# Side-chain swaps in a minibinder against a Vibrio helicase

A lone tryptophan sits on a strand of the target, with leucine and isoleucine side chains nearby. The target is a superfamily II DNA and RNA helicase from Vibrio, or possibly one domain of it.

Target sequence: MHFQNLNNSNTLSLTPSAYQPCNLERLAKASSARKWILFTAQTHLPELKDLQTYSVDCEKIIQLKPSNKSNEMEVVIKAITSGNASAVVASGNIDAVAQKQLQQLGKDHDCDVFFSTSNTQYLH

The starting minibinder, 67 residues long: QSEEEEEIEFWRRNLQSLLEQREEAKRNGRPFRQTIAAEAFFPPKEKSPEIRALWRAMMEVLEEIRQ

Predicted complex (target, then binder):
Amino acid sequence: MHFQNLNNSNTLSLTPSAYQPCNLERLAKASSARKWILFTAQTHLPELKDLQTYSVDCEKIIQLKPSNKSNEMEVVIKAITSGNASAVVASGNIDAVAQKQLQQLGKDHDCDVFFSTSNTQYLH
Amino acid sequence: QSEEEEEIEFWRRNLQSLLEQREEAKRNGRPFRQTIAAEAFFPPKEKSPEIRALWRAMMEVLEEIRQ
């Protein structure tokens, strides 16, 4: 049985990683550059049909596997400063102050930074 | 055997995995999204020439996809 996600700022979600249309549009724009769209291991990729509906170039998407040497925030910083990413998508587990700092860092590097509202703990 | 040999095999497996992902996408005629290890995406510092060469080979595959 498929559940409707009625998320009113709660973290509980019964559907996997439905990205908002405005974010899918931003990802599509980022995918037109000759740079990557990087997803951290802690995120879920958008469904292929959503990527296709919004004309996101899927070949620009890379999901990084977990790192034993770097936490998620360190991976995001490396991705932003690499010069090879037009967008970075990370989990909402990063605290809100750090999220704002990372988004500003992204603006300084021409890299759009997003934080997913879903994680694997809530996808059943 | 040696820690270096195990690390080189890790990098070879990552390169092979990337090439297989590309070939599978070509066979199915579908857009391909890549999954790679975080350590393999960023330049390996203070690693042997063999590991750095494997990293460069992976980056070249990614650049071909990005074209």
């Amino acid at each position: 049985m498929h559940f409707q996600n009625l998320n009113n700022s709660n973290t509980l979600s019964l559907t996997p990683s439905a990205y908002q249309p405005c974010n899918l549009e931003r990802l599509a724009k980022a995918s037109s550059a000759r740079k990557w769209i990087l997803f951290t291991a802690q995120t879920h990729l958008p469904e292929l049909k959503d990527l296709q509906t919004y004309s996101v170039d899927c070949e620009k998407i890379i999901q990084l596997k977990p790192s034993n040497k770097s936490n998620e925030m360190e991976v995001v910083i490396k991705a932003i400063t690499s010069g090879n990413a037009s967008a970075v998508v990370a989990s909402g587990n990063i605290d809100a102050v750090a999220q704002k700092q990372l988004q500003q860092l992204g603006k300084d590097h021409d890299c759009d930074v997003f934080f997913s509202t879903s994680n694997t703990q809530y996808l059943h | 055997q040696s820690e270096e040999e195990e690390e080189i095999e890790f990098w070879r497996r990552n390169l092979q995995s990337l090439l297989e992902q590309r070939e599978e996408a070509k066979r199915n005629g579908r857009p391909f999204r890549q999954t790679i290890a975080a350590e393999a995406f960023f330049p390996p510092k203070e690693k042997s020439p063999e590991i750095r060469a494997l990293w460069r080979a992976m980056m070249e595959v990614l650049e071909e996809i990005r074209q």

All structures and outcomes here are computed rather than measured, with binding changes reflecting how a structure predictor rates each variant's interface.

That tryptophan is the target's Trp36, which forms a hydrophobic patch with Leu38, Ile62 and Leu64. In the starting model, a short binder strand pairs with the target's backbone at Gln63 and Lys65, while the flanking loops and the binder's second helix add side-chain contacts. Every swap is made in the binder, and each design is compared with the parent, the best design so far.

## Phe41 to His

Can histidine stand in for this loop phenylalanine?

Prediction: The swap is predicted to diminish binding. Phe41 rests against the target's Trp36, Leu38, Ile62 and Leu64, and with His41 the binder cannot be placed reliably. A smaller, more polar ring probably suits this greasy patch poorly.

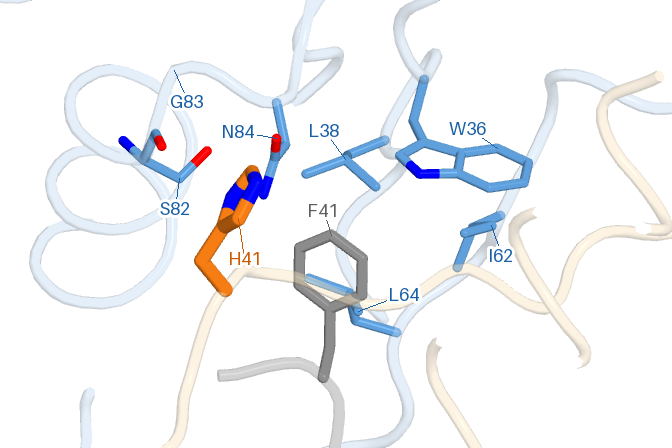
Phe41 to His overlaid on the parent's pose, with the old side chain gray, the new one orange and target residues, including Trp36, Leu38, Ile62 and Leu64, blue. In every panel, a dashed line is a polar contact in that particular model; only those that persist from model to model count as bonds in the text.

## Glu39 to Ile

What happens when an acidic loop residue becomes hydrophobic?

Prediction: This design underperforms in silico. Glu39 touches and hydrogen-bonds to the target's Ser67. Isoleucine's side chain cannot make that bond, which may be why the modelled docking becomes uncertain.

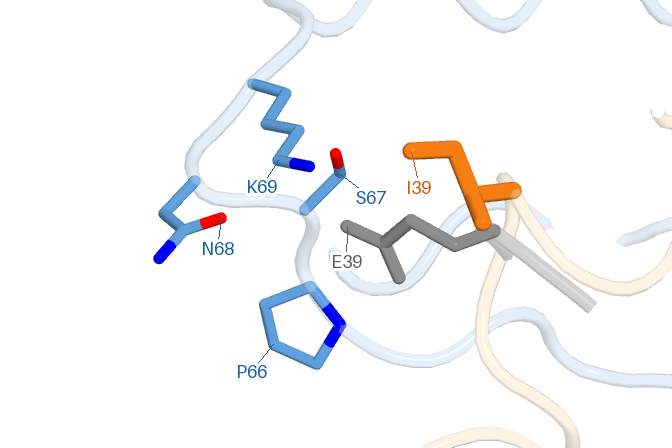
Glu39 to Ile beside the target's Pro66, Ser67, Asn68 and Lys69.

## Phe32 to Tyr

Does an added hydroxyl matter in the loop before the binder's strand?

Prediction: Predicted binding is about the same. Phe32 only grazes the target's Cys58 and Glu59, whereas Tyr32 lies against Leu45, Leu48, Leu51 and Cys58. The contacts do not explain why this closer fit earns nothing, and the parent keeps Phe32.

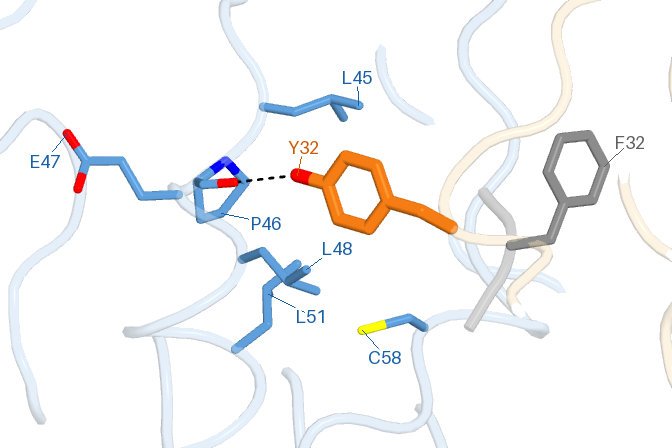
Phe32 to Tyr with the target's Leu45, Leu48, Leu51 and Cys58.

## Ile36 to Glu

How does the binder's strand respond to a negative charge?

Prediction: The variant is a poorer predicted binder. Ile36 contacts the target's Ile62 and makes backbone hydrogen bonds with Gln63 and Lys65. With Glu36, no dependable arrangement emerges, plausibly because a carboxylate is costly to bury beside a hydrophobic side chain.

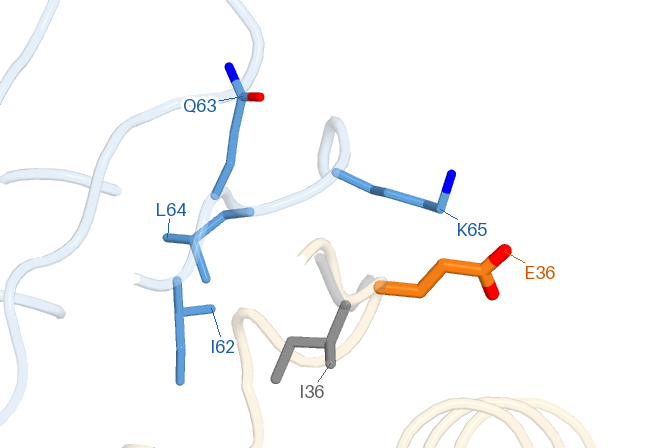
Ile36 to Glu alongside the target's Ile62, Gln63, Leu64 and Lys65.

## Phe42 to Lys

Can lysine take over from the loop phenylalanine at position 42?

Prediction: This design is predicted to bind worse. Phe42 leans on Lys78 and Ala79 in a target helix, and the lysine variant's placement is doubtful. Losing the flat ring and bringing a positive charge near Lys78 could both contribute.

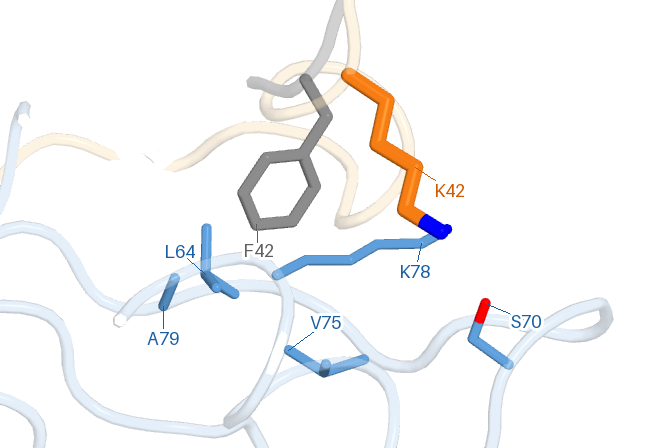
Phe42 to Lys overlaid on the parent's pose, near the target's Val75, Lys78 and Ala79.

## Phe42 to Gly and Glu63 to Arg

What if that side chain is removed while a charge is reversed in the binder's second helix?

Prediction: Together, the swaps are predicted to diminish binding. In the parent, Phe42 meets the target's Lys78 and Ala79, while Glu63 just brushes Trp36. The variant has no trustworthy docking. The missing ring is a reasonable suspect, but the two effects cannot be separated.

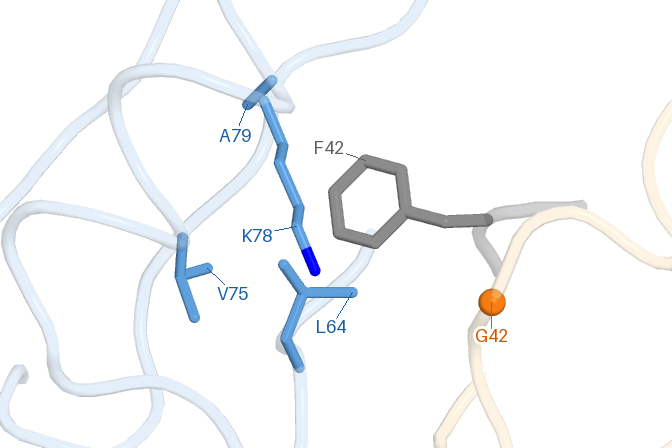
Phe42 to Gly overlaid on the parent's pose, with the target's Leu64, Val75, Lys78 and Ala79.

## Ala38 to Leu and Phe41 to His

How does His41 fare with a larger hydrophobic neighbour in the same loop?

Prediction: The pair underperforms in silico. The parent's Ala38 sits against the target's Leu64, part of the patch that Phe41 covers, and the variant's position is uncertain. His41 is already unfavourable alone, so this shows only that Leu38 does not rescue it.

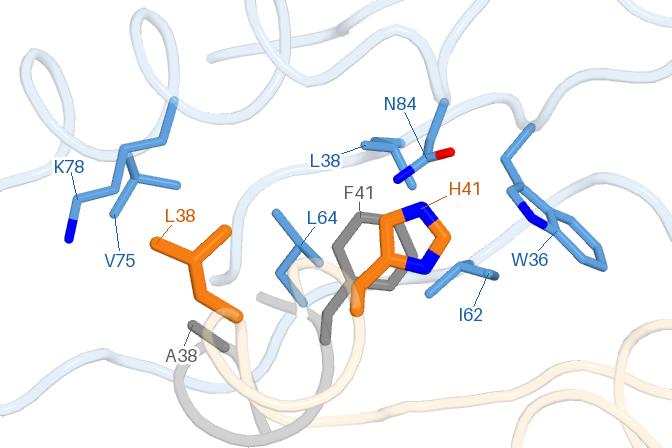
Ala38 to Leu and Phe41 to His near the target's Trp36, Leu38, Ile62 and Leu64.

## Pro31 to Thr

Does the loop before the strand depend on its proline?

Prediction: The design performs about as well as the parent in silico. Pro31 rests on the target's Cys58, while Thr31 only skims Cys58 and Glu59. The rigid ring seems dispensable here, but without a gain the swap is not kept.

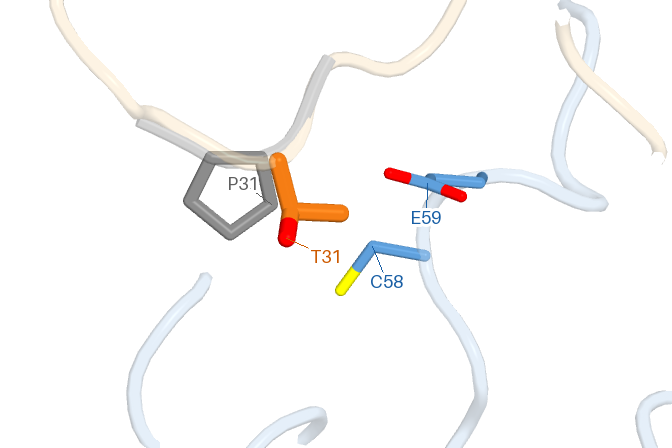
Pro31 to Thr, with the parent overlaid on the new pose, beside the target's Cys58 and Glu59.

## Arg33 to Gln and Phe41 to Met

What comes of changing the loops on both sides of the strand?

Prediction: Predicted binding hardly changes, and the parent stays. Arg33 contacts the target's Leu45, Leu51, Cys58 and Ile61 and hydrogen-bonds to the backbone of Pro46, whereas Gln33 makes only glancing contact with Leu45 and Ile61. Met41 still covers the target's Trp36, Leu38 and Ile62, though not Leu64. This suggests that hydrophobic bulk matters more than aromaticity at position 41, although the swaps could offset each other.

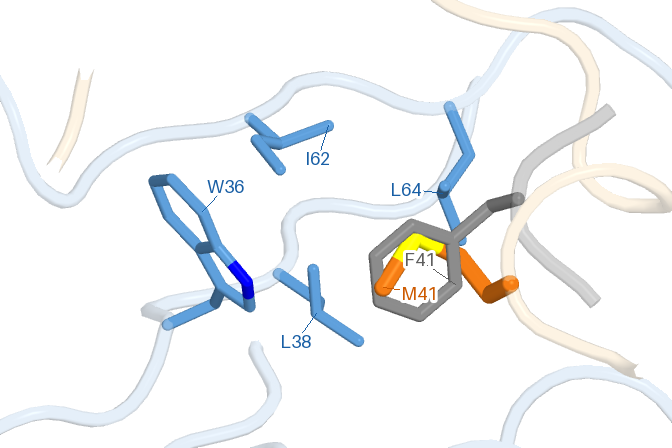
Phe41 to Met with the target's Trp36, Leu38, Ile62 and Leu64.

## Ile36 to Pro and Ala38 to Val

What do a proline in the strand and a valine just beyond it do?

Prediction: They make a poorer predicted binder. The parent's Ile36 pairs with the target's Gln63 and Lys65, and Ala38 touches Leu64, but the variant cannot be positioned with confidence. Proline lacks the backbone NH used in strand pairing, a likely cause, though Val38 may also contribute.

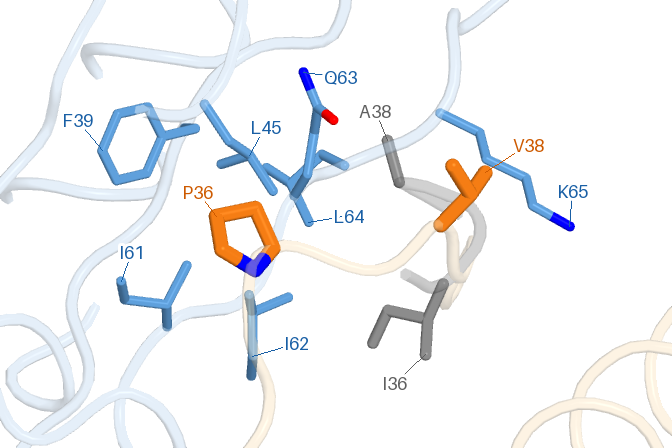
Ile36 to Pro and Ala38 to Val overlaid on the parent's pose, along the target's Ile61 through Lys65.

## Glu39 to Asp

Does it matter if this loop acid is one carbon shorter?

Prediction: The swap is predicted to boost binding. Asp39 keeps the contact and hydrogen bond with the target's Ser67 and adds a hydrogen bond to the backbone of Asn68. The binder's Ala38 gains a backbone hydrogen bond with the target's Lys65 and a contact with Ser67, although the binder's Ile36 loses touch with Ile62. The shorter acid may draw the two loops together. This design becomes the parent.

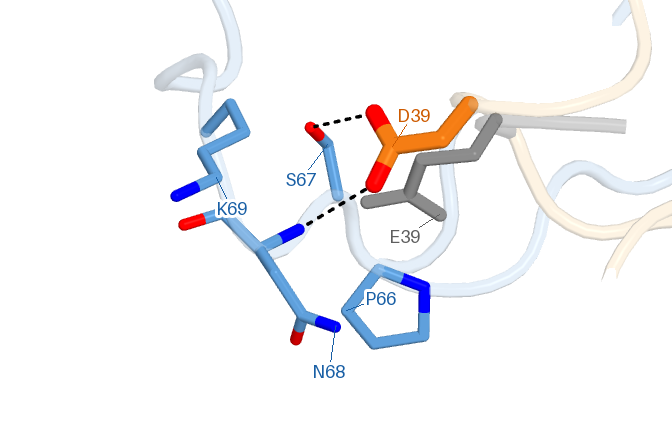
Glu39 to Asp beside the target's Pro66, Ser67, Asn68 and Lys69.

## Phe42 to Ile and Glu63 to Val

Can branched hydrophobic residues serve at these loop and helix positions?

Prediction: This design is predicted to bind far worse. In the current parent, Phe42 lies against the target's Lys78, Ala79 and Ser82, and Glu63 forms a salt bridge with the target's Arg34. The variant's docking is unreliable. Isoleucine may not fill the ring's space, and valine cannot form the salt bridge, so either could be responsible.

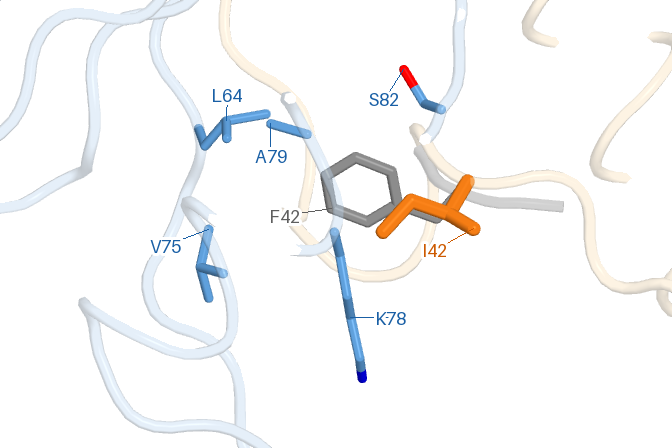
Phe42 to Ile near the target's Val75, Lys78, Ala79 and Ser82.

## Ala38 to Glu

What does a longer, charged side chain do just after the strand?

Prediction: It underperforms in silico. Like Ala38, Glu38 pairs with the target's Lys65 backbone and touches Ser67. It also reaches Leu64, Lys65, Pro66 and Val75 and hydrogen-bonds to the Ser67 backbone. However, the binder's Asp39 loses its packing against Ser67 and its bond to Asn68. That disruption, or a charge among hydrophobic residues, may outweigh the added contacts.

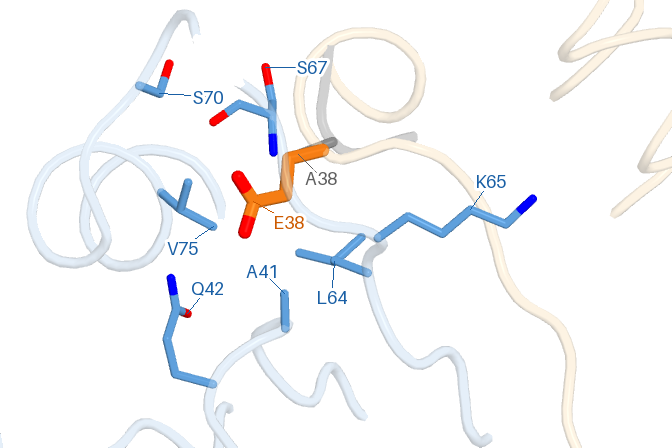
Ala38 to Glu among the target's Leu64, Lys65, Ser67 and Val75.

## Gln34 to Met and Ile36 to Val

How does the strand fare with methionine at one position and a smaller branched residue at another?

Prediction: The result is a far better predicted binder. The backbone hydrogen bonds persist, from position 34 to the target's Ile61 and Gln63 and from position 36 to Gln63 and Lys65. Val36 also restores contact with the target's Ile62. The strand may fit more snugly, but so small a change in contacts does not fully explain the gain, and neither swap can be credited alone. Both pass into the new parent.

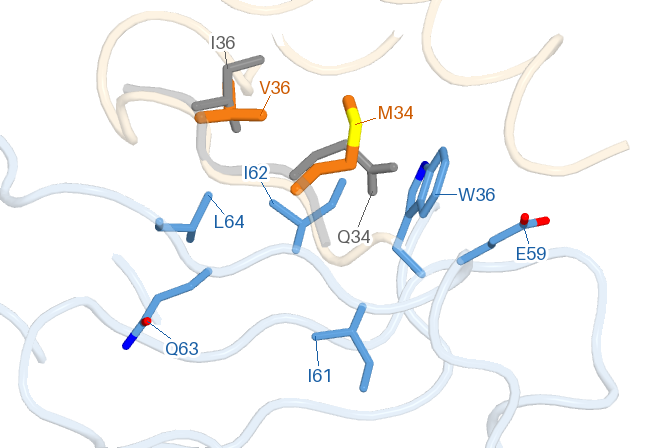
Gln34 to Met and Ile36 to Val with the target's Trp36, Ile61, Ile62 and Gln63.

## Met34 to Ile

Does branching matter at this strand position?

Prediction: Binding is predicted to stay roughly level. Ile34 gains a contact with the target's Ile62 and keeps the backbone bond to Gln63, but loses the one to Ile61. These changes may cancel out, and Met34 stays.

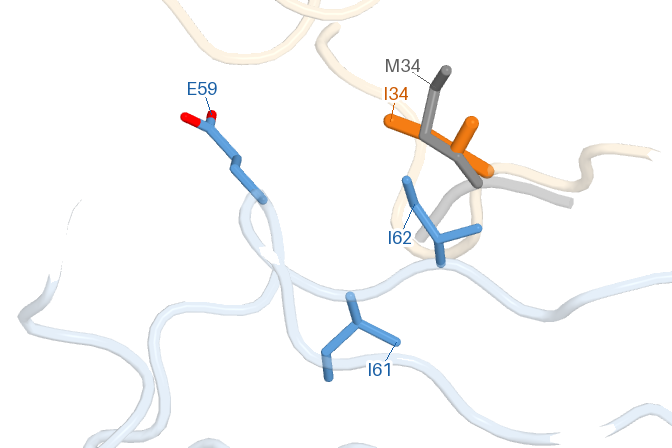
Met34 to Ile beside the target's Glu59, Ile61 and Ile62.

## Arg33 to Ile

What if the arginine just before the strand becomes hydrophobic?

Prediction: This design outperforms the parent in silico. Arg33 touches the target's Leu45 and Ile61 and hydrogen-bonds to the Pro46 backbone. Ile33 gives up that bond, keeps both contacts and adds Cys58, so a compact hydrophobic residue seems to suit this nonpolar surface.

Elsewhere, the binder's Thr35 and Phe42 gain contacts with the target's Gln63 and Leu38, respectively. The binder's Met34 loses its backbone bond to Ile61, and Glu63 its salt bridge to Arg34. Ile33 is carried forward.

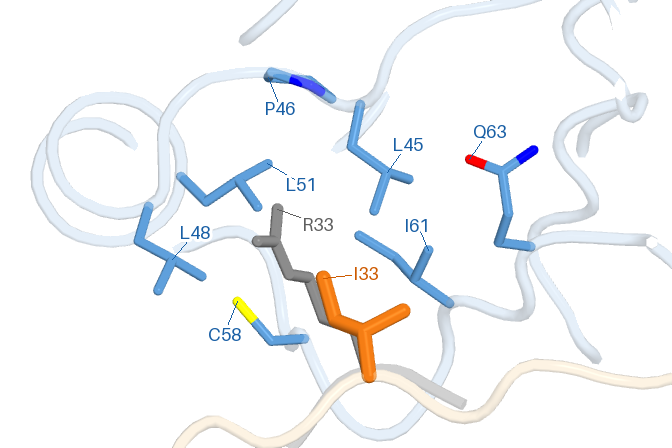
Arg33 to Ile with the target's Leu45, Pro46, Cys58 and Ile61.

## Asn14 to Glu and Ile65 to Tyr

What do an acid in the binder's first helix and an aromatic ring in its second contribute?

Prediction: The design is about even with the parent in silico. Asn14 has no consistent partner, whereas Glu14 forms a salt bridge with the target's Lys65. Tyr65 settles against the target's Glu59, which Ile65 scarcely reaches, and the binder's Glu7 pairs with the target's Lys69. Salt bridges compete with water, which may explain the lack of benefit. Neither swap is kept.

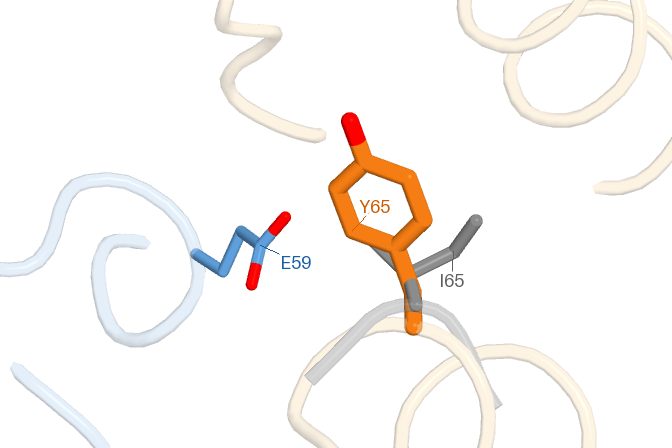
Ile65 to Tyr beside the target's Glu59.

## Phe41 to His in the updated parent

How does this histidine fare now that the strand and its flanking loops have changed?

Prediction: It is predicted to diminish binding sharply. His41 still touches the target's Leu38 and Leu64 but loses Trp36 and Ile62. The binder's Glu63 regains its salt bridge with the target's Arg34, apparently without making up the loss. Again, the polar ring seems a poor cover for the hydrophobic patch, and Phe41 stays.

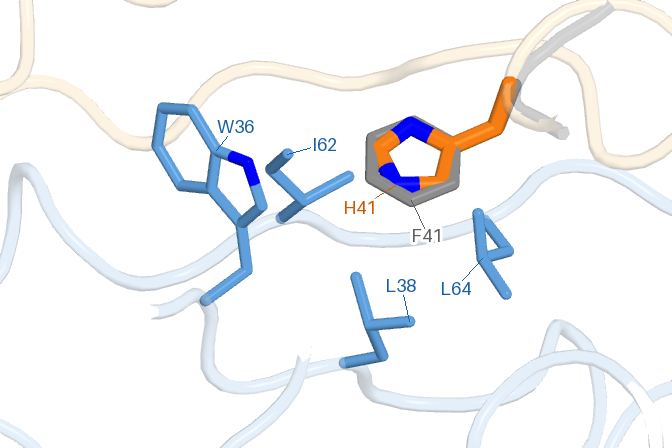
Phe41 to His with the target's Trp36, Leu38, Ile62 and Leu64.

## What this target wants from a binder

The best design overall combines Arg33 to Ile, Gln34 to Met, Ile36 to Val and Glu39 to Asp. It is predicted to bind far better than the starting design, and its interface is modelled with confidence.

Final sequence: QSEEEEEIEFWRRNLQSLLEQREEAKRNGRPFIMTVAADAFFPPKEKSPEIRALWRAMMEVLEEIRQ

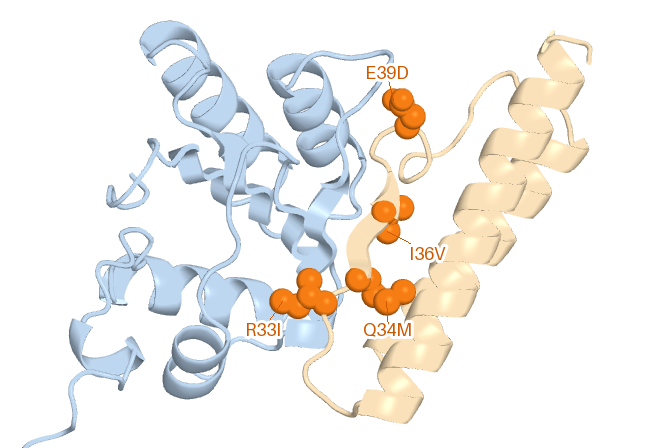
The whole final complex, with the target pale blue, the binder pale orange and the side chains that differ from the start as orange spheres.

The predictions favor a binder strand whose backbone pairs with the target's Gln63 and Lys65, with methionine or isoleucine at position 34 alongside valine at 36. Just before it, Ile33 suits the target's Leu45, Cys58 and Ile61. Just after it, a small Ala38 and a short, acidic Asp39 fit the target's loop at Ser67 and Asn68.

They also favor a sizeable nonpolar residue at binder position 41, phenylalanine or perhaps methionine, over the target's Trp36 patch, and Phe42 against the helix bearing Lys78 and Ala79. The binder's Leu62 and Arg66 also contact Trp36, though no swap tests them.

The choices to avoid are histidine at 41, lysine at 42, glutamate at 36 or 38, isoleucine at 39 and probably proline in the strand. Extra contacts from binder positions 14, 32 and 65 bring no clear predicted gain, so the strand pairing and the hydrophobic fit around it come first.